# Shaping a minibinder for a MarR family regulator

An isoleucine stands out in this site, a greasy side chain on a loop amid histidines and charged residues. It belongs to our target, a MarR family transcriptional regulator from Microbacteriaceae.

The target's sequence: MHEPAGRSHRLKAFPAAAVKFSRALDRNRERIAEEEGLTASELRALFYVGEHIRVTPKQLASHMHVTTAAITLIARRLVTIGMLSRADHPDDRRSVILELTPLAHTTLERIHSEFDQMVSDATAHLDERQIAEFTRSLESVAVAVAEHTARITAARAAATI

The starting minibinder, 91 residues long: MSIEELFREFLRKYTGLSEEEIEERIEILRELKGNPDLLTKEGFEVFKELVEKAVKGEKLSEDDKWKLRNVFYYKFGESYSEIKEYFKNIN

Modelled complex:
Amino acid sequence: MHEPAGRSHRLKAFPAAAVKFSRALDRNRERIAEEEGLTASELRALFYVGEHIRVTPKQLASHMHVTTAAITLIARRLVTIGMLSRADHPDDRRSVILELTPLAHTTLERIHSEFDQMVSDATAHLDERQIAEFTRSLESVAVAVAEHTARITAARAAATI
Amino acid sequence: MSIEELFREFLRKYTGLSEEEIEERIEILRELKGNPDLLTKEGFEVFKELVEKAVKGEKLSEDDKWKLRNVFYYKFGESYSEIKEYFKNIN
Repeated sequence: MHEPAGRSHRLKAFPAAAVKFSRALDRNRERIAEEEGLTASELRALFYVGEHIRVTPKQLASHMHVTTAAITLIARRLVTIGMLSRADHPDDRRSVILELTPLAHTTLERIHSEFDQMVSDATAHLDERQIAEFTRSLESVAVAVAEHTARITAARAAATI
Repeated sequence: MSIEELFREFLRKYTGLSEEEIEERIEILRELKGNPDLLTKEGFEVFKELVEKAVKGEKLSEDDKWKLRNVFYYKFGESYSEIKEYFKNIN
């Protein structure tokens, strides 16, 4: 069965599956945040700081698409509960550097271990070739979606003058 | 010593990776180097310092080890079990 003229119909199941997958992951992250006494935004901020080791509030605000004022509140709460530390930026004394504390590292390590186990269980029916192919396809599509979003966002910003 | 040379030495010292597998990770390192969207400049400097310490055999704190593990997990796509094996032999 060959479908060169039916490419849009071949993708019919994929968009629905992608939305279902995304929603399942979002629900899991919401559960994790609740269990840790964090908001979804606070947990997202912690992941970003962990991914980048050291970040400025400006970098974090840019990543999260929120104002610097909103990030100040999020970071302040995370410092207060012992999940982030602040230090002066070595190259710019008016800036600060945010890093994870040992408590945050331990928390994120537990979360990652649980996530790895969940994904292992959910994919137990797939062999190594299937996992590798799935991983590569997911990465490729995610990059393409992100590039599309960035292009449209830039085009709309340029049009608002 | 360049960060590429240091990282090759790190991988040879602490992992069982083949030379081909090591070169694959060096390509990823090149993508991280100088691209603050993938790894902030501040974060890359810390990563470089920690790799150098590990190669020299200097003791790494538990915080240092967590930072290295995060880079391996998020940027190099290593499994958590592989990362734990790598870190068994680091001071």

Every structure here is computed, and every effect on binding is a model's judgment of the interface rather than a measurement. Each step mutates the incumbent, the best design so far.

## Step 1. Position 82

Problem: We change E to K at position 82, in binder helix 5, where the glutamate makes no lasting target contact. Is this predicted to undermine what the incumbent does well?

Solution: No, it builds on it, and K82 is carried forward. The lysine makes no lasting contact either, so contacts do not explain the gain.

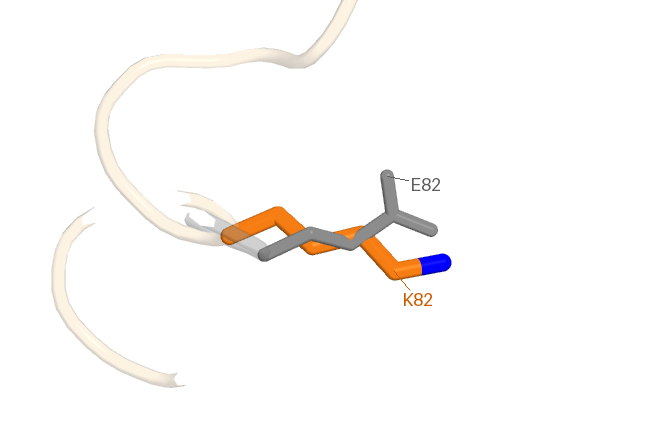
E to K at position 82, old side chain gray and new orange, with no target residue (blue in other close-ups) near enough to draw. Dashes in these pictures mark polar contacts in a single prediction; the description keeps to bonds found in a majority of the models.

## Step 2. Positions 39 and 42

Problem: Take L to Y at position 39 and E to W at position 42. Loop residue L39 rests against target H52, while E42, in helix 3, hydrogen-bonds to target Q59 and H89 and touches I97. How does the variant fare in the prediction?

Solution: It fares worse and is dropped. Y39 still meets H52, and W42 lies against target R54, T56, H89, P90 and I97. Losing the hydrogen bonds may outweigh that extra surface, though either mutation could be responsible.

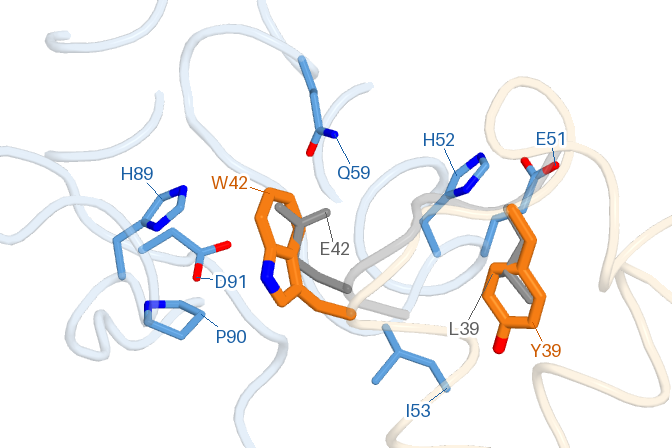
L to Y at position 39 and E to W at position 42, with target residues including H52, Q59 and H89.

## Step 3. Position 66

Problem: Binder W66, in helix 4, leans on target P102 and H105. Is W to Y at position 66 a predicted upgrade?

Solution: No, it's a large downgrade, so W66 stays. The tyrosine touches target H105 and E109 and hydrogen-bonds to T106, but leaves P102, while binder E42 slips off target I97. The lost packing may be the cost.

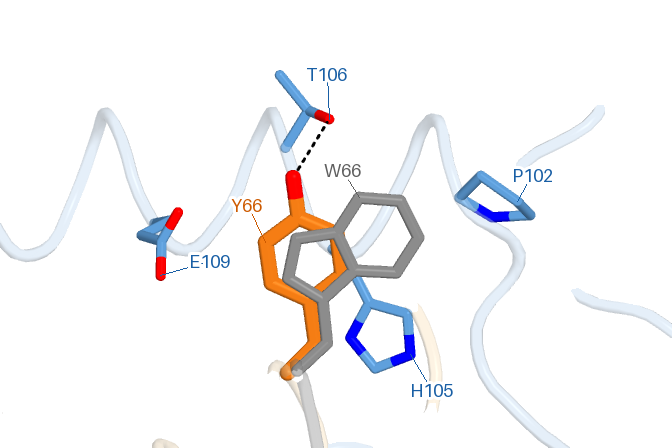
W to Y at position 66, beside target P102, H105, T106 and E109.

## Step 4. Position 67

Problem: Binder K67, in helix 4, lies against target I53, our opening isoleucine, and forms a salt bridge with E99. How is predicted binding affected by K to Y at position 67?

Solution: Very negatively, and we keep K67. The variant cannot be placed reliably on the target. Lysine probably suits this spot by offering a hydrocarbon stem to I53 and a positive tip to E99, a charge that tyrosine lacks.

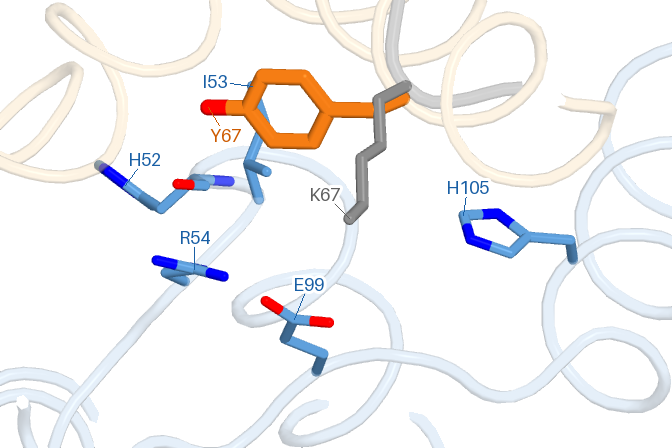
K to Y at position 67, laid onto the earlier design's pose, with target residues including I53 and E99.

## Step 5. Positions 36 and 69

Problem: Binder P36, in a loop, grazes target H52, and R69, in helix 4, pairs with the charge of target E109. What is the computed outcome of P to L at position 36 with R to G at position 69?

Solution: A reduction, so neither is kept. Neither new residue holds a target contact, and binder W66 shifts from target P102 to E109. The missing salt bridge, a helix loosened by glycine or the altered loop could each contribute.

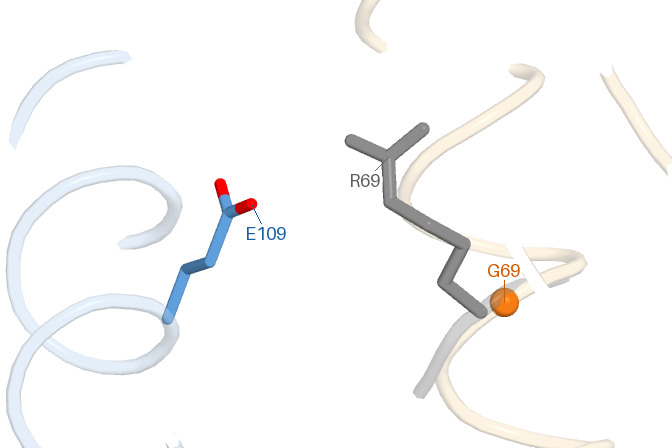
R to G at position 69, with target E109.

## Step 6. Position 73

Problem: Binder Y73, in helix 4, presses on target H112 and hydrogen-bonds to D116. Is the prediction gain, loss or no change for Y to H at position 73?

Solution: A large loss, and Y73 stays. No trustworthy bound arrangement emerges. Histidine may be too short to cover H112 and still reach D116.

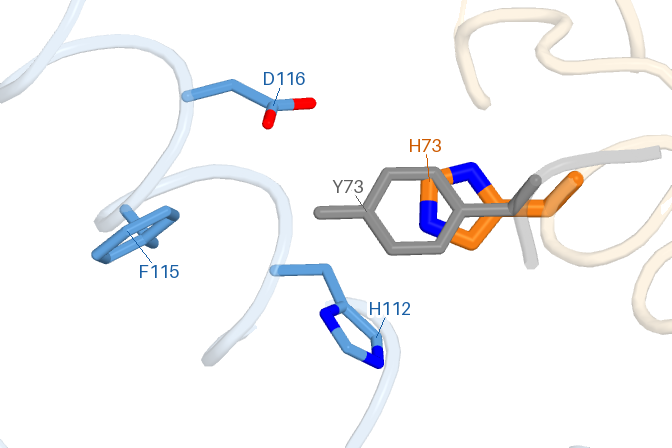
Y to H at position 73, near target H112, F115 and D116.

## Step 7. Position 63

Problem: Binder D63, in helix 4, sits near target E99, another negative side chain. Is D to N at position 63 predicted to undermine the incumbent?

Solution: No, it builds on it, and N63 joins K82. The asparagine hydrogen-bonds to target H105. A neutral amide of similar size probably relieves the repulsion while supplying a polar partner.

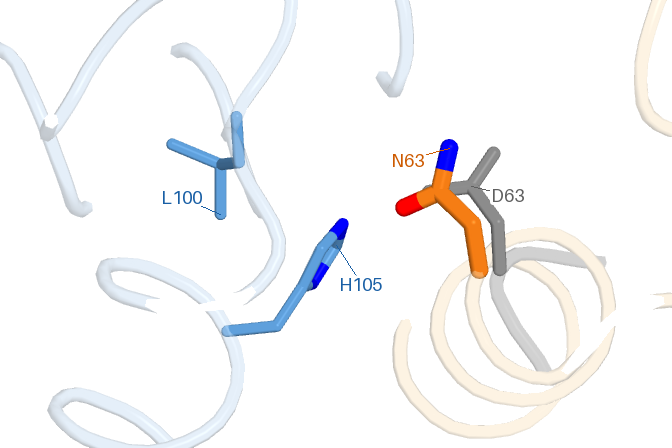
D to N at position 63, with target L100 and H105.

## Step 8. Position 74

Problem: Binder Y74, in helix 4, nestles against target G50, E51 and H112, hydrogen-bonding to the last. How does Y to K at position 74 fare in the model?

Solution: It fares far worse and is discarded. Its placement is too uncertain to show contacts. Despite the nearby acid E51, a flexible, charged chain probably replaces the ring's packing poorly.

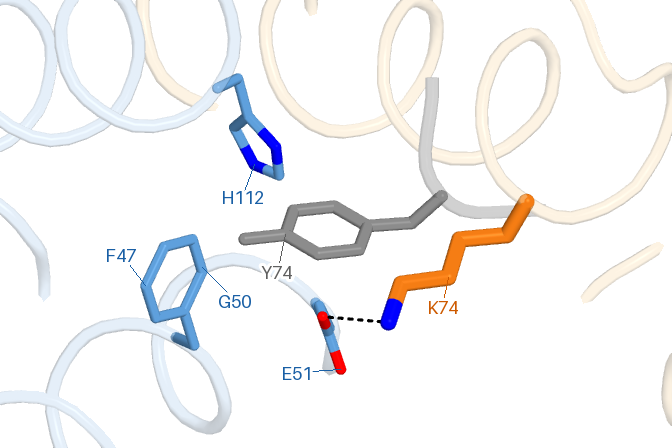
Y to K at position 74, among target F47, G50, E51 and H112.

## Step 9. Positions 38 and 73

Problem: Binder loop residue L38 brushes target H52, while Y73 covers target H112 and D116 and hydrogen-bonds to the latter. Is L to M at position 38 with Y to G at position 73 a predicted upgrade?

Solution: No, it's a steep downgrade, and the incumbent stands. The model finds no dependable way to seat this variant. Step 6 makes losing Y73 the likelier cause, although M38 is not tested alone.

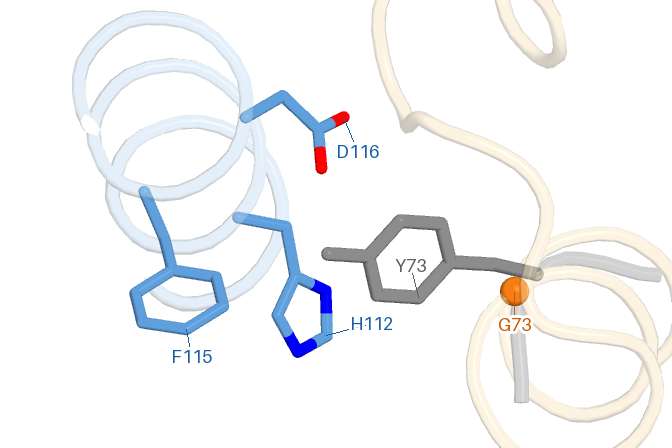
Y to G at position 73, facing target H112, F115 and D116.

## Step 10. Position 79

Problem: Binder S79 lies in a loop, without a regular target partner. How is modelled binding affected by S to P at position 79?

Solution: It isn't, really, so S79 remains. Proline finds no partner either. Binder E42 loses touch with target R54, and W66 loses a hydrogen bond to target E109, at no evident cost.

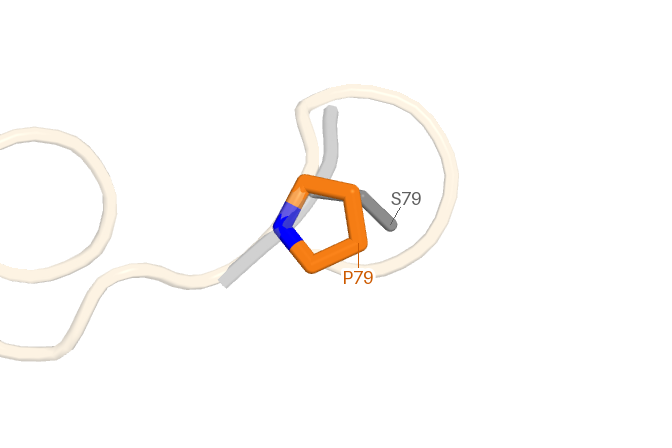
S to P at position 79, with no target residue close enough to draw.

## Step 11. Positions 42 and 74

Problem: Binder E42 touches target R54, H89 and I97 and hydrogen-bonds to Q59 and H89. Binder Y74 meets target G50, E51 and H112. What is the predicted outcome of E to S at position 42 with Y to L at position 74?

Solution: No meaningful shift, and neither is adopted. S42 touches R54 and hydrogen-bonds to its backbone, while L74 rests on E51. These contacts may be adequate substitutes, or one mutation may offset the other.

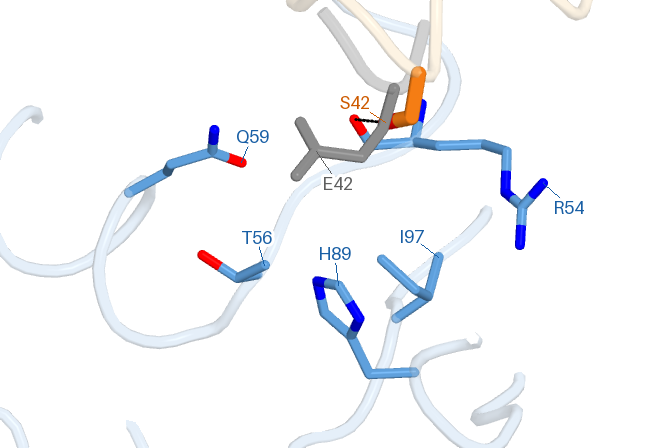
E to S at position 42, with target R54, T56, Q59, H89 and I97.

## Step 12. Positions 66 and 69

Problem: Binder W66 lies against target P102 and H105 and hydrogen-bonds to E109, the salt-bridge partner of binder R69. Do we expect gain, loss or no change from W to Y at position 66 with R to A at position 69?

Solution: A predicted gain, and both are carried forward. Y66 sits against H105 and E109 and hydrogen-bonds to E109, while A69 has no lasting contact. Recall that this tyrosine alone fares far worse in step 3. Removing the arginine may free E109 for its hydroxyl, though A69 alone is untested.

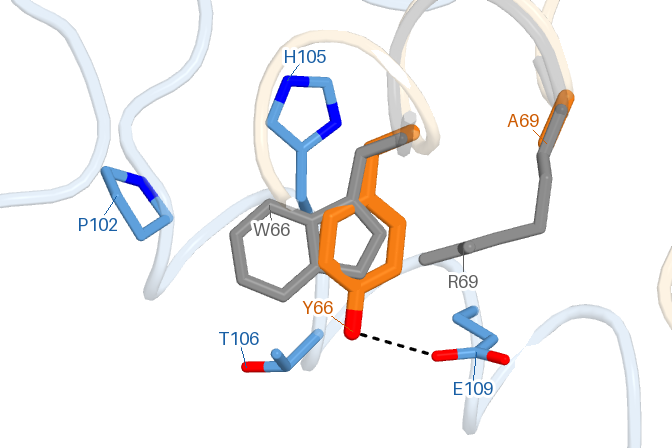
W to Y at position 66 and R to A at position 69, with target P102, H105, T106 and E109.

## Step 13. Position 79

Problem: In this incumbent, binder S79 just skims target D116. Is S to P at position 79 predicted to undermine the design now?

Solution: No, it keeps pace, and the incumbent is unchanged. Proline skims D116 too, suggesting that this loop position contributes little.

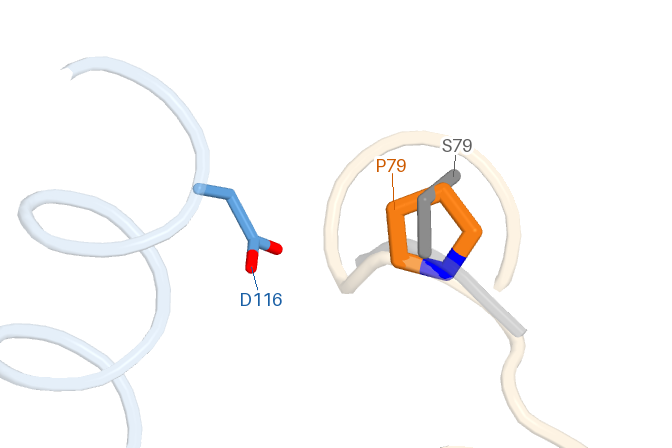
S to P at position 79, near target D116.

## Step 14. Positions 64 and 78

Problem: Neither binder D64, in helix 4, nor E78, in a loop, steadily engages the target. How does D to E at position 64 with E to D at position 78 fare in the prediction?

Solution: It fares worse, and both are dropped. Neither new residue engages the target, and binder Y80 even gains a backbone hydrogen bond to target D116. The contacts leave this result unexplained.

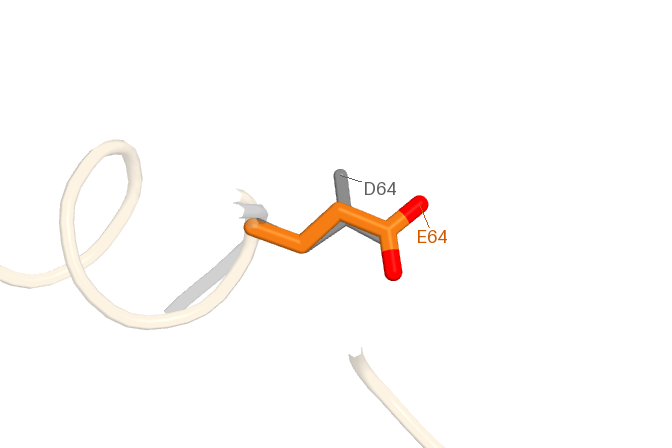
D to E at position 64, with no target residue near enough to show.

## Step 15. Position 66

Problem: Binder Y66 lies against target H105 and E109, hydrogen-bonding to the glutamate. Is Y to L at position 66 a computed upgrade?

Solution: No, it's a large downgrade, so Y66 stays. Leucine keeps only H105, and binder N70 loses its hydrogen bond to the backbone of target G50. This spot seems to need an aromatic ring bearing a hydrogen-bond donor.

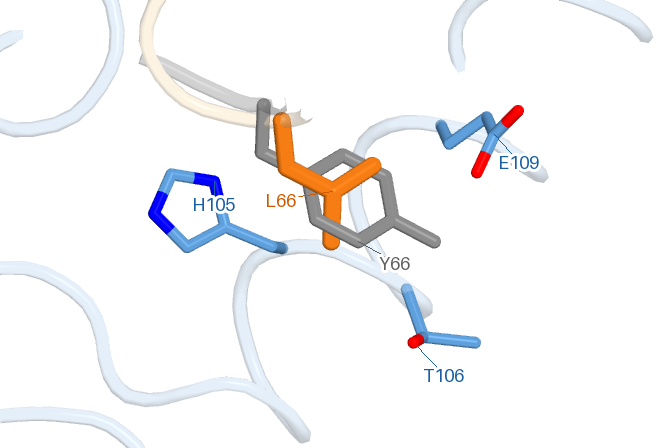
Y to L at position 66, beside target H105, T106 and E109.

## Step 16. Position 39

Problem: Binder L39 rests on target H52. How is predicted binding affected by L to S at position 39?

Solution: Very negatively, and we keep L39. Serine hardly reaches H52, binder T40 loses its backbone hydrogen bond to that histidine, and E42 no longer presses on target H89. Leucine's bulk probably steadies this whole stretch.

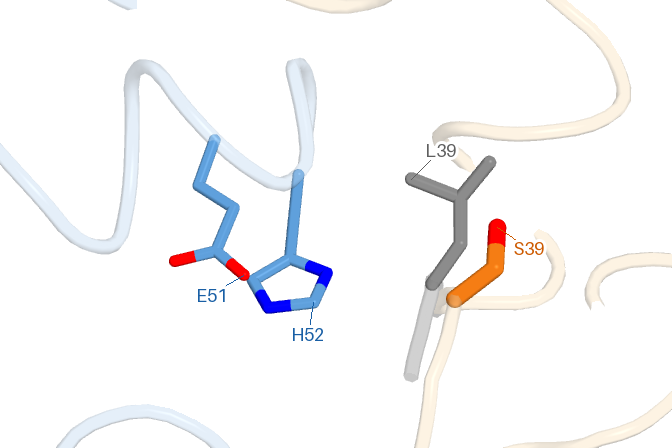
L to S at position 39, with target E51 and H52.

## Step 17. Positions 81 and 86

Problem: Binder S81 and Y86, in helix 5, have no persistent target contacts. What is the modelled outcome of S to P at position 81 with Y to W at position 86?

Solution: No meaningful shift, so neither is kept. Both new residues also lack contacts. Binder Y66 stops leaning on target E109 and K75 loses its salt bridge to target E51, apparently tolerable losses.

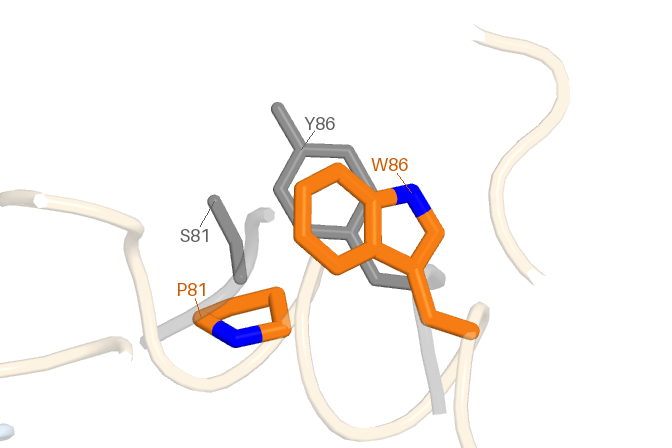
S to P at position 81 and Y to W at position 86, with no target residue in drawing range.

## Step 18. Position 63

Problem: Binder N63 hydrogen-bonds to target H105. Is the prediction gain, loss or no change for N to D at position 63?

Solution: Loss, and N63 stays. Aspartate gives up that bond and again puts negative charge near target E99, supporting our reading of step 7.

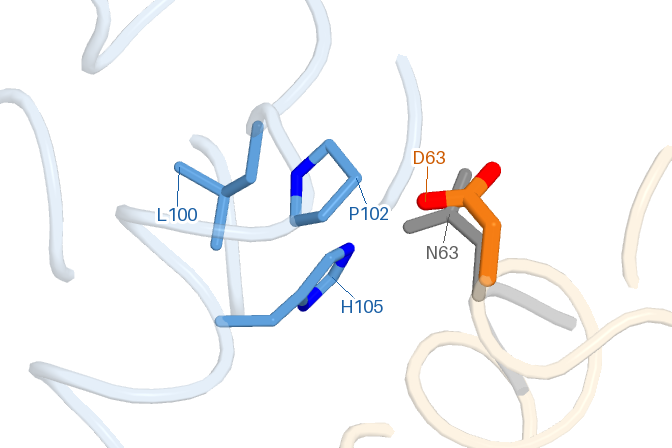
N to D at position 63, with target L100, P102 and H105.

## What this target wants

The best design overall comes from step 12 and is predicted to bind far better than the start. It carries D to N at position 63, W to Y at position 66, R to A at position 69 and E to K at position 82.

Its sequence: MSIEELFREFLRKYTGLSEEEIEERIEILRELKGNPDLLTKEGFEVFKELVEKAVKGEKLSENDKYKLANVFYYKFGESYSKIKEYFKNIN

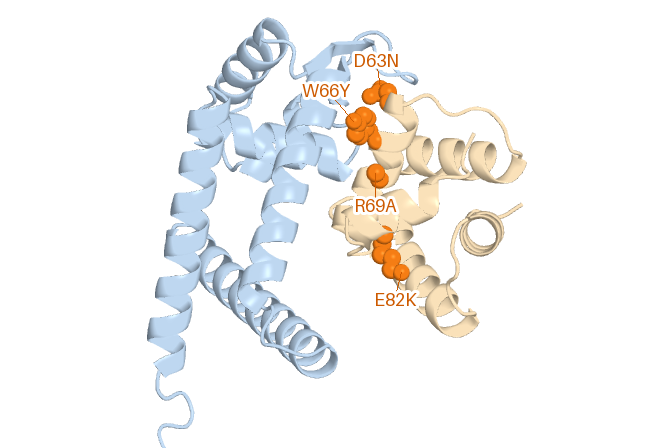
The final complex, target pale blue and binder pale orange, with side chains that differ from the start as orange spheres.

The predictions favor an interface carried largely by binder helix 4: a neutral amide at 63 for target H105, lysine at 67 for target I53 and E99, and tyrosine at 73 for target H112 and D116. Position 66 wants an aromatic donor facing target H105 and E109, with tyrosine favored alongside A69 but not R69. Position 74 appears to need uncharged bulk, with leucine tolerated at least alongside S42.

Outside that helix, the predictions favor binder L39 against target H52 and, more tentatively, a hydrogen-bonding side chain at binder position 42. They favor K82 too, for no visible reason. On the binder, they advise against an acid at 63, serine at 39, leucine at 66, lysine at 74, and giving up K67 or Y73.